Nanobody variants against a bacterial four helix bundle protein

The starting design was a 123-residue nanobody (VHH) that lay across the helices of a bacterial four helix bundle protein, using all three CDR loops and part of its framework. All structures and outcomes here were computed, and none was measured.

Target sequence: MNKEDLKRRTKDYALRLIKLVGSLPKTQEGRIVGDQLLRSGTSTAANYRAACRARSKAEFIAKLGTVIEESDESLFWLEIIIESGIMKKELVESLLKETNEIISIMVTTRKSTINNK

Starting nanobody: EVQLLESGGGEVQPGGSLRLSCAASGFTSDPTMMSWYRQAPGKQREWVSVIFRSGPIYYAESVKGRFTISRDNAKNTLYLQMSSLRAEDTAVYYCVRWARGETGSGYIRVRYWGQGTLVTVKP

Computed backbone of the complex, before any changes:
């Protein structure tokens, strides 16, 4: 998967998260979790786009670290949504799977970049 | 062998305070995040608080303002300072650590649980 494909995929991921957050119950619990998930998920896409504009290999590696951290936080909030019963598992499951895939791709990309010095 | 060992539980009066500790041993990498969960008798396990490796801290609404999560990286120990305790805080409290595992070219996120420490808030 090239950089342009992954930019598109992370943007689409962020758009899917916006839709999910809009479907959360309008309760204090739903708002708190939704705000955190929206922040971390959109940050995942924004930081990957910034990583693609890195001026050095070292900067690219560092920005991928941020993408991994933000996407891992997004995964946590999706898990909380399921565990708390805020939304049914089957409504969240596809986004949870996509989050795991994005994390795996970013970890592999970062590792490969470090090893190809 | 990796291990999470909670301590500091016990009996306390309403309005009292306790400090829970969670000592980690055997881990070869820093956690991506650590949290506290609790389970009251006959109830579902619920999230209490989380601290992310990058620094952000969050609390469940039911404990916000009364509980403080912290960690001491040099001692590899997670803490939960509990104050203004109420009867509904009675539960077994679990320390949870997310560790990064790597196999081949993949990323594995592993969740480790401690044995739990009992907190009882007496009427």
């Amino acid at each position: 998967m090239n950089k342009e494909d992954l930019k598109r995929r992370t943007k689409d991921y962020a758009l899917r998260l916006i839709k999910l957050v809009g479907s959360l119950p309008k309760t204090q619990e739903g708002r708190i979790v939704g705000d955190q998930l929206l922040r971390s998920g959109t940050s995942t896409a924004a930081n990957y786009r910034a990583a693609c504009r890195a001026r050095s290999k070292a900067e690219f590696i560092a920005k991928l670290g941020t993408v991994i951290e933000e996407s891992d936080e997004s995964l946590f909030w999706l898990e909380i949504i399921i565990e708390s019963g805020i939304m049914k598992k089957e409504l969240v499951e596809s986004l949870l799977k996509e989050t795991n895939e994005i994390i795996s791709i970013m970890v592999t990309t970062r590792k490969s970049t470090i090893n190809n010095k | 062998e990796v291990q999470l060992l909670e301590s500091g539980g016990g009996e306390v009066q309403p309005g009292g305070s306790l400090r829970l500790s969670c000592a980690a041993s055997g881990f070869t990498s820093d956690p991506t995040m650590m949290s506290w969960y609790r389970q009251a008798p006959g109830k579902q396990r619920e999230w209490v608080s989380v601290i992310f490796r990058s620094g952000p801290i969050y609390y469940a609404e039911s404990v916000k303002g009364r509980f403080t999560i912290s960690r001491d990286n040099a001692k590899n120990t997670l803490y939960l300072q509990m104050s203004s305790l109420r009867a509904e805080d009675t539960a077994v409290y679990y320390c949870v650590r997310w560790a990064r595992g790597e196999t081949g070219s993949g990323y594995i996120r592993v969740r480790y649980w401690g044995q739990g420490t009992l907190v009882t808030v007496k009427p």

Residues are numbered sequentially along each chain, without an antibody numbering scheme. Binder Met33, Trp47, Val50, Phe52 and Trp98 gathered around target Phe76, with Trp47 and Phe52 also reaching target Trp77. Nearby, binder arginines paired with target acids: Arg53 with Glu69, Arg109 with Asp72 and Glu79, and Arg111 with Glu79 and Glu83. On one flank, binder Tyr58 hydrogen-bonded to target Gln36. On the other, binder Tyr107 rested on target Ile103, Ser104 and Val107, and binder Glu102 paired with target Lys111.

Each mutant was made from, and compared with, the working design, meaning the best one up to that point. All replacements were in the binder.

1. Ser105Thr, in CDR3, left predicted binding about the same. Neither serine nor threonine made a lasting contact with the target, so the added methyl group apparently had nothing to act on. The starting design remained the working design.

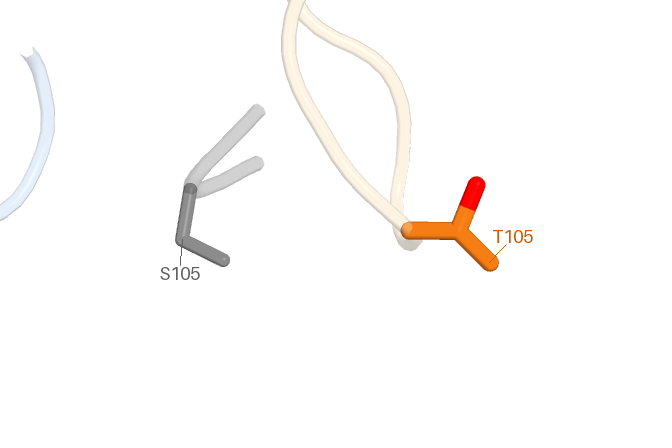
Ser105Thr with the old binder overlaid on the new pose, the old side chain gray and the new one orange; target residues, blue in the close-ups, are too distant to appear here. The close-ups each come from a single predicted structure, whose polar contacts are dashed; the description keeps to bonds found in a majority of the models.

2. Val50Met, in CDR2, made the nanobody far less likely to bind, by the model. Valine had sat against target Phe76, and the mutant could not be placed on the target with confidence. The longer side chain may not have fitted the space, and valine was kept.

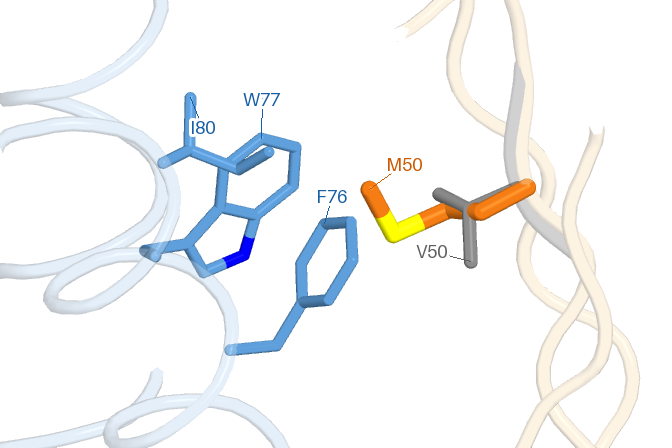
Val50Met overlaid on the earlier pose, with target Phe76, Trp77 and Ile80.

3. Val50Lys was predicted to be very harmful. In place of the valine contact with target Phe76, there was no reliable pose to inspect. Lysine would bring both length and a charge into a hydrophobic spot, and either could have been the cause. It was dropped.

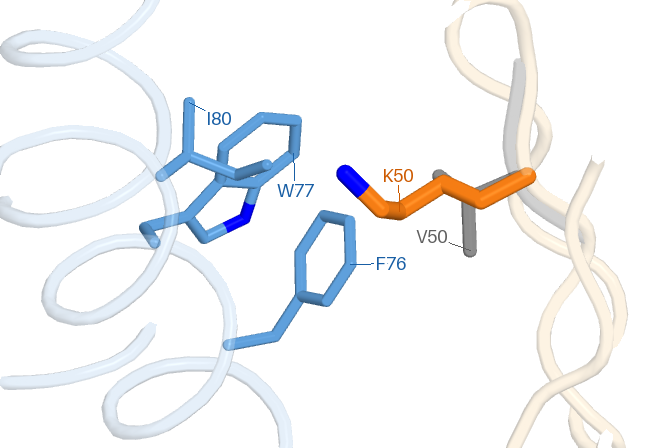
Val50Lys superimposed on the earlier pose, beside target Phe76, Trp77 and Ile80.

4. With Pro56Arg, in CDR2, predicted binding was much stronger. Proline had made no consistent contact, whereas arginine formed salt bridges with target Glu70 and Glu73. It also lay against target Arg39, but pairing with the acids seemed to outweigh that nearby positive charge. This mutant became the working design.

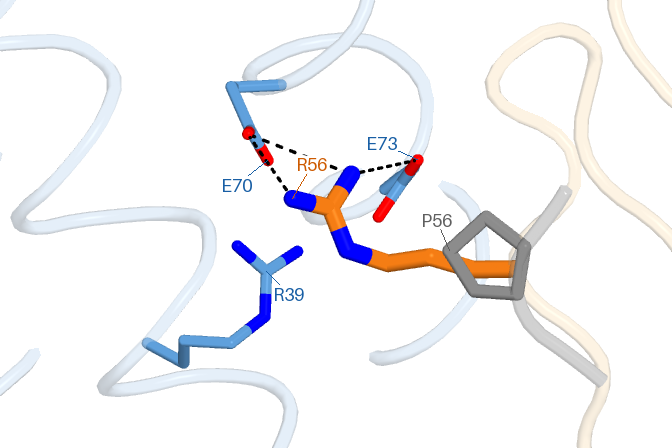
Pro56Arg with target Arg39, Glu70 and Glu73.

5. Ile108Val, in CDR3, was predicted to be harmless, though no help. Neither residue engaged the target steadily, which probably explains why trimming a methyl group mattered so little. The working design kept isoleucine.

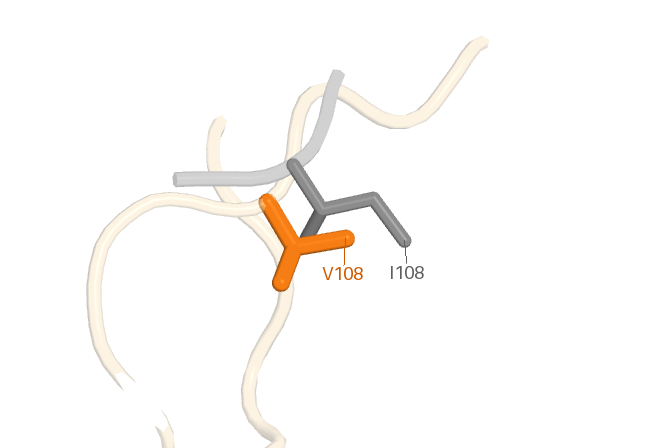
Ile108Val, with no target residue near enough to draw.

6. Phe52His + Arg111Gln made predicted binding much weaker. In CDR2, phenylalanine had touched target Glu73, Phe76 and Trp77, while histidine kept only Glu73, which binder Met33 now also reached. In CDR3, glutamine merely grazed target Glu79, where arginine had bridged to Glu79 and Glu83. Aromatic packing and charge pairing were lost together, so the cost could not be divided between them. Neither replacement was kept.

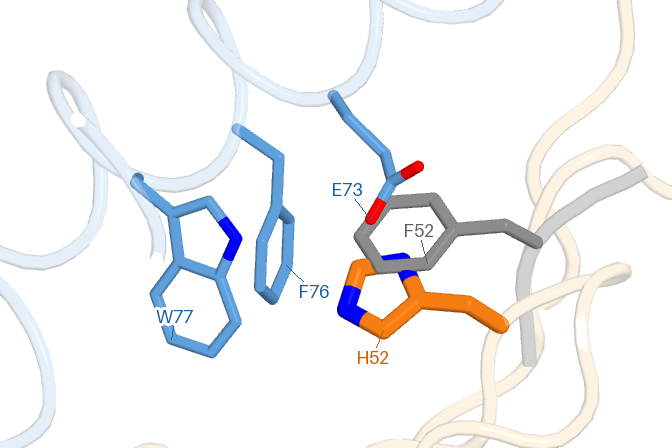
Phe52His with target Glu73, Phe76 and Trp77.

7. The Arg56Tyr mutant was far less likely to bind, by the model. The salt bridges to target Glu70 and Glu73 disappeared, as did the contact with target Arg39, and tyrosine found no steady partner. Taken with the earlier proline, this suggested that the site called for a long, positively charged side chain and that bulk alone would not do. Arginine stayed.

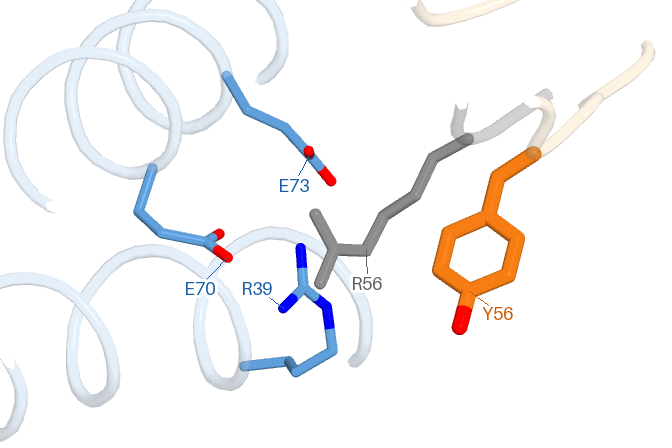
Arg56Tyr beside target Arg39, Glu70 and Glu73.

8. Ser54Asp + Arg109Lys was predicted to be harmful. In CDR2, serine had hydrogen-bonded to target Glu73. In CDR3, arginine had paired with target Asp72 and Glu79 and leaned on Leu75. Neither new residue held a contact. The nanobody also shifted, gaining some contacts but losing others, including the hydrogen bond from binder Tyr37 to target Glu83. Repulsion between aspartate and the acidic helix was plausible, but neither replacement was tested alone, and both were discarded.

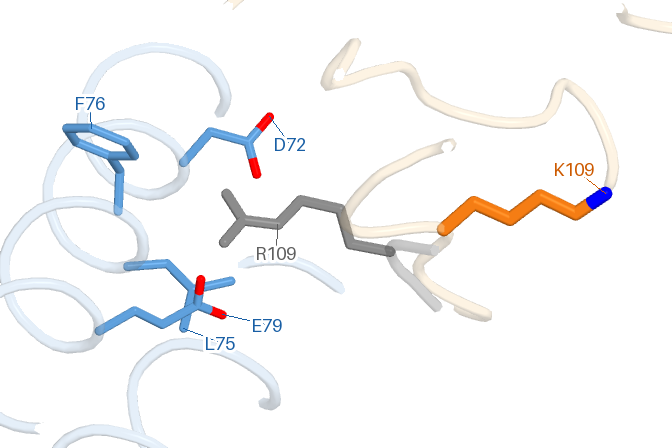
Arg109Lys with target Asp72, Leu75, Phe76 and Glu79.

9. Predicted binding was weaker with Trp98Lys, in CDR3. Tryptophan had lain against target Phe76, whereas lysine formed a salt bridge with target Asp72. Binder Met33 and Arg109 lost their contacts with that same acid, and binder Phe52 lost target Trp77. The new charge pair thus seemed to displace an existing one while giving up aromatic packing. Tryptophan was retained.

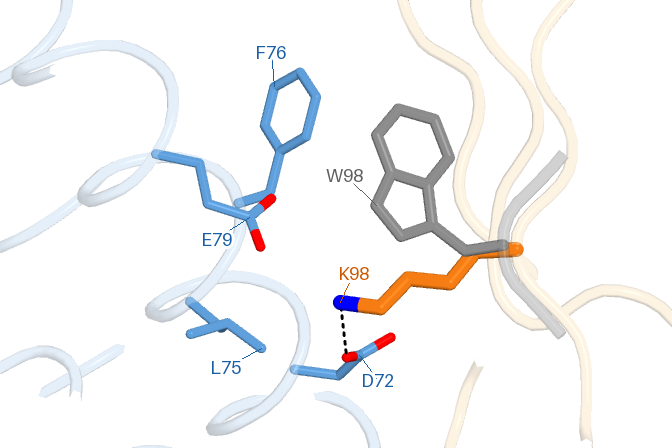
Trp98Lys among target Asp72, Leu75, Phe76 and Glu79.

10. Gly106Ser, in CDR3, made no real difference to predicted binding. The position had no persistent target contact before or after, and the loop appeared to tolerate a small side chain. The working design was unchanged.

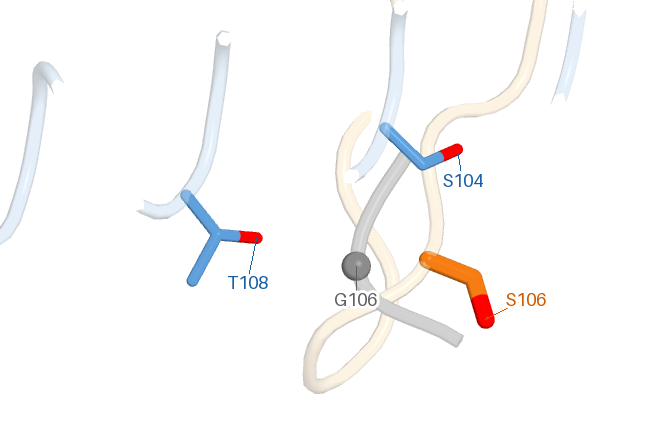
Gly106Ser with target Ser104 and Thr108.

11. Phe52Asn was predicted to be very harmful. Asparagine hydrogen-bonded to target Glu73 but did not replace the ring's packing against target Phe76 and Trp77. Neighbours changed too: binder Trp47 lost target Phe76, binder Arg56 lost its bridge to target Glu73, and binder Met33 traded target Asp72 for Glu73. A polar contact seemed a poor substitute for a broad hydrophobic one, in line with the histidine in mutant 6. Phenylalanine stayed.

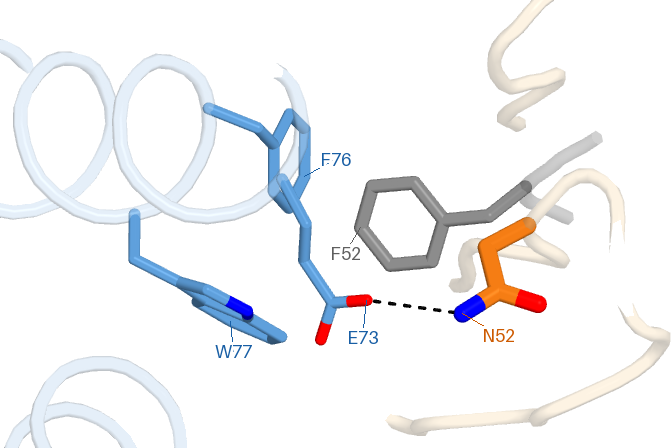
Phe52Asn beside target Glu73, Phe76 and Trp77.

12. Val50Trp left the nanobody much less likely to bind, by the model. Valine had touched target Phe76, but tryptophan gave no trustworthy pose and was rejected. Methionine, lysine and tryptophan differ in chemistry yet are all larger than valine, so lack of room was the simplest shared explanation.

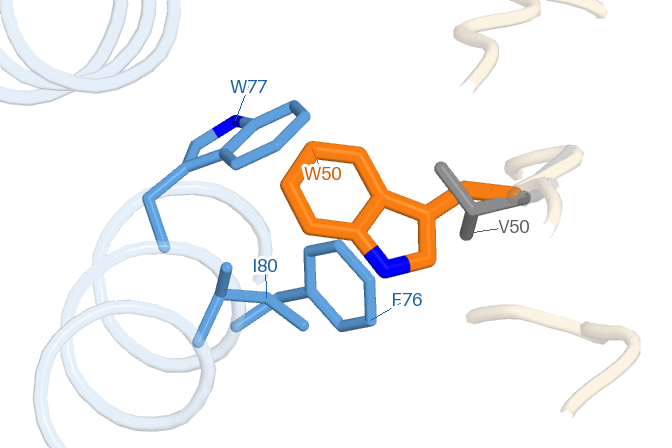
Val50Trp overlaid on the earlier pose, with target Phe76, Trp77 and Ile80.

13. Met33Asp + Arg111Gln gave weaker predicted binding. In CDR1, methionine had rested on target Asp72 and Phe76, and aspartate instead put a negative charge near Asp72. Glutamine again gave up the salt bridges to target Glu79 and Glu83, only brushing the former. Both looked ill suited to an acidic surface, though their separate effects were unknown. The pair was dropped.

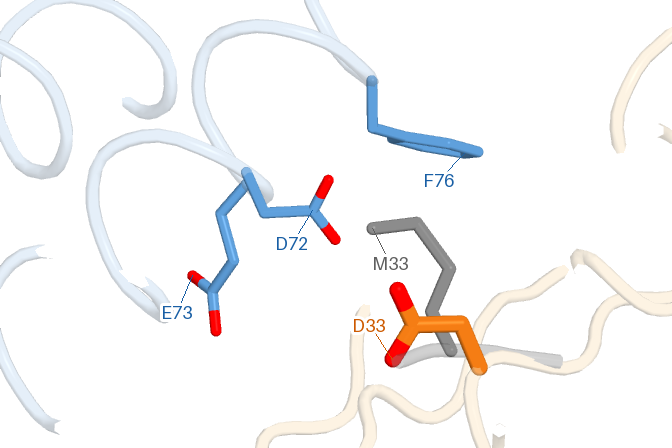
Met33Asp with target Asp72, Glu73 and Phe76.

14. Gly101Arg + Arg109Thr, both in CDR3, made the nanobody far more likely to bind, by the model. The replaced residues' own contacts did not explain this: position 101 had no steady partner either way, and threonine kept target Leu75 while losing the bridges to Asp72 and Glu79. Elsewhere, binder Arg100 gained contact with target Val107, and binder Tyr107 reached target Thr108 and hydrogen-bonded to target Lys111. The loop may have settled better, but neither replacement could be credited alone. Both entered the working design.

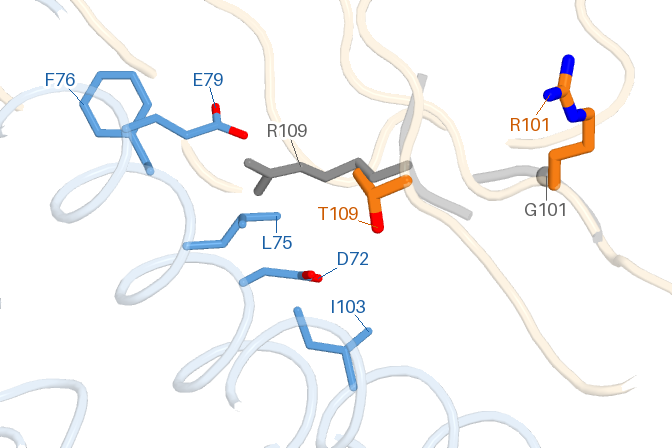
Gly101Arg + Arg109Thr with target Asp72, Leu75, Phe76, Glu79 and Ile103.

15. With Arg100Phe, in CDR3, predicted binding was much weaker. Arginine had paired with target Asp72 and touched Val107. Phenylalanine lay against target Ile68, Ile103 and Val107, and binder Thr32 gained a hydrogen bond to target Asp72. These gains apparently could not repay the lost salt bridge, perhaps because binder position 109 no longer supplied one to that acid. Arginine was kept.

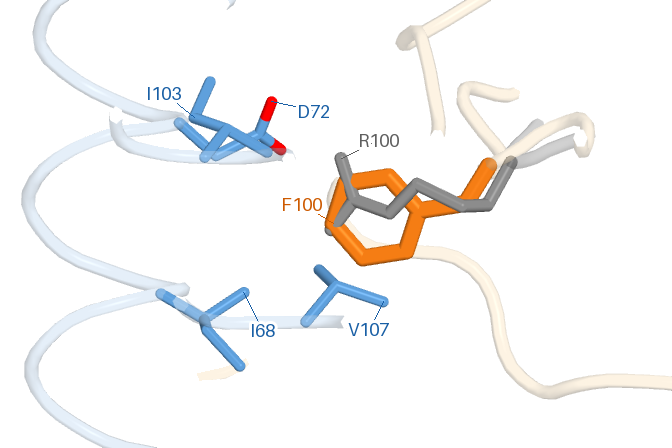
Arg100Phe among target Ile68, Asp72, Ile103 and Val107.

16. Thr109Leu was predicted to be very harmful. Both residues touched target Leu75, so the local contact offered no explanation. Further along the loop, binder Glu102 lost its salt bridge to target Lys111, while binder Tyr107 gained packing against target Ser104. The bulkier leucine may have disturbed the seating of CDR3. Threonine remained.

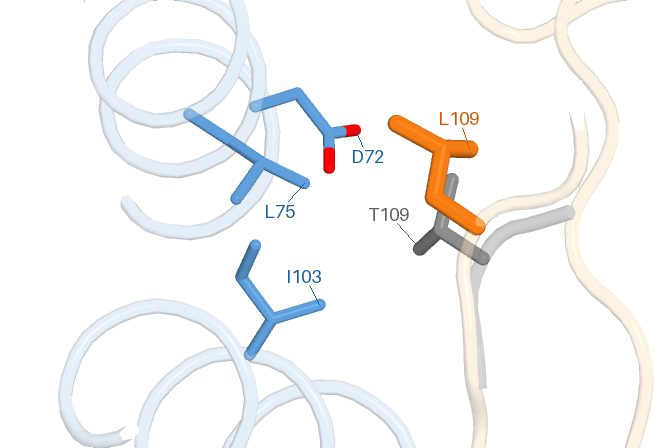
Thr109Leu with target Asp72, Leu75 and Ile103.

17. Ala99Asn, in CDR3, was predicted to be helpful. Neither residue held a contact with the target, but binder Arg100 gained one with target Ile103, as did framework Glu61 with target Gln28. The benefit was presumably indirect, perhaps through the shape of the loop. Asparagine was carried into the working design.

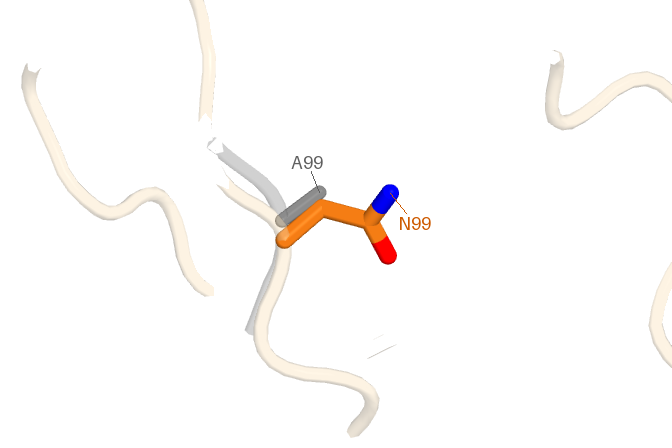
Ala99Asn, with no target residue within drawing distance.

18. Ser35Ala, in CDR1, left the nanobody about as likely to bind, by the model. Both small side chains only skimmed target Phe76, and binder Trp98 exchanged packing against target Glu79 for a hydrogen bond to it. The serine hydroxyl seemed dispensable, but the replacement was not adopted.

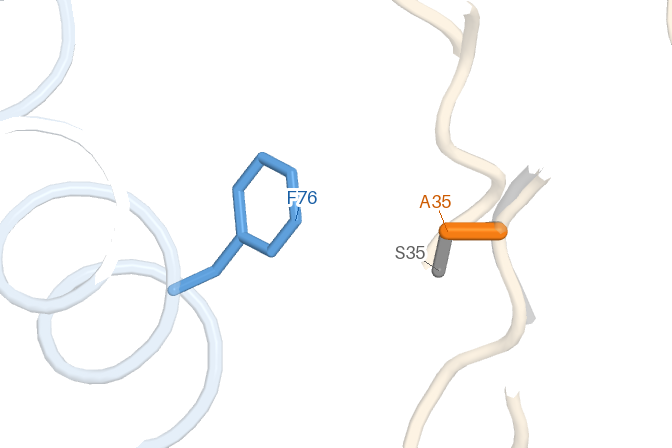
Ser35Ala beside target Phe76.

19. Tyr58Leu, in CDR2, made predicted binding far weaker. Tyrosine had hydrogen-bonded to target Gln36 and rested against both it and Trp77, whereas leucine scarcely reached target Ile80. The nanobody shifted, and binder Tyr37, Ser54 and Arg56 lost contacts with target Glu83, Glu73 and Arg39, respectively. The ring and its hydroxyl probably helped to fix the orientation, and tyrosine was kept.

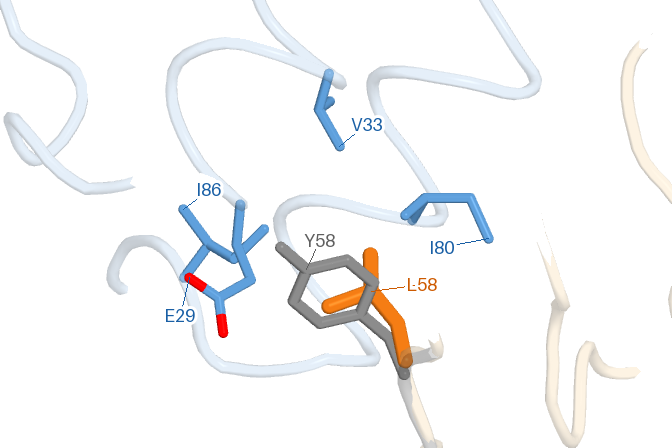
Tyr58Leu with the old binder overlaid on the new pose, showing target Glu29, Val33, Ile80 and Ile86.

The best design overall was mutant 17, which differed from the start by Pro56Arg + Ala99Asn + Gly101Arg + Arg109Thr. Its predicted binding was much stronger than that of the starting design, and its interface was modelled with confidence.

Final nanobody: EVQLLESGGGEVQPGGSLRLSCAASGFTSDPTMMSWYRQAPGKQREWVSVIFRSGRIYYAESVKGRFTISRDNAKNTLYLQMSSLRAEDTAVYYCVRWNRRETGSGYITVRYWGQGTLVTVKP

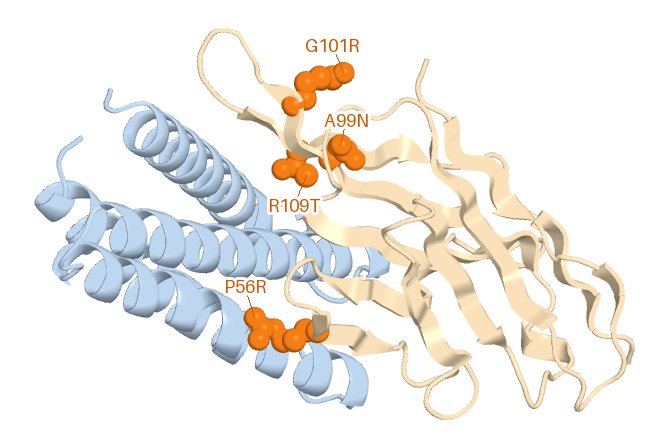
The whole final complex, with the target pale blue, the binder pale orange and the side chains that differ from the start as orange spheres.

The predictions favored a close hydrophobic fit around target Phe76 and Trp77. On the binder, this meant a compact valine at 50 and aromatic rings at Phe52, Tyr58 and Trp98, with Tyr58 also hydrogen-bonding to target Gln36. Binder Met33 and Trp47 completed the patch, though neither was tested alone.

Around that patch, they favored positive side chains that reached the target's acids: binder Arg56 to Glu70 and Glu73, Arg100 to Asp72 and, on evidence from paired replacements only, Arg111 to Glu79 and Glu83. CDR3 did best with Asn99 and with Arg101 and Thr109 together, while its Glu102 and Tyr107 engaged target Lys111. Small changes at binder positions 35, 105, 106 and 108 were predicted to be harmless.

The predictions disfavored larger residues at binder position 50, leucine at 109, loss of the aromatic rings, uncharged residues at 56 or 100 and, less certainly, new acids at 33 or 54. A salt bridge was no guarantee in itself: predicted binding weakened when one replaced the packing of Trp98, and strengthened in a double mutant that gave up those of Arg109.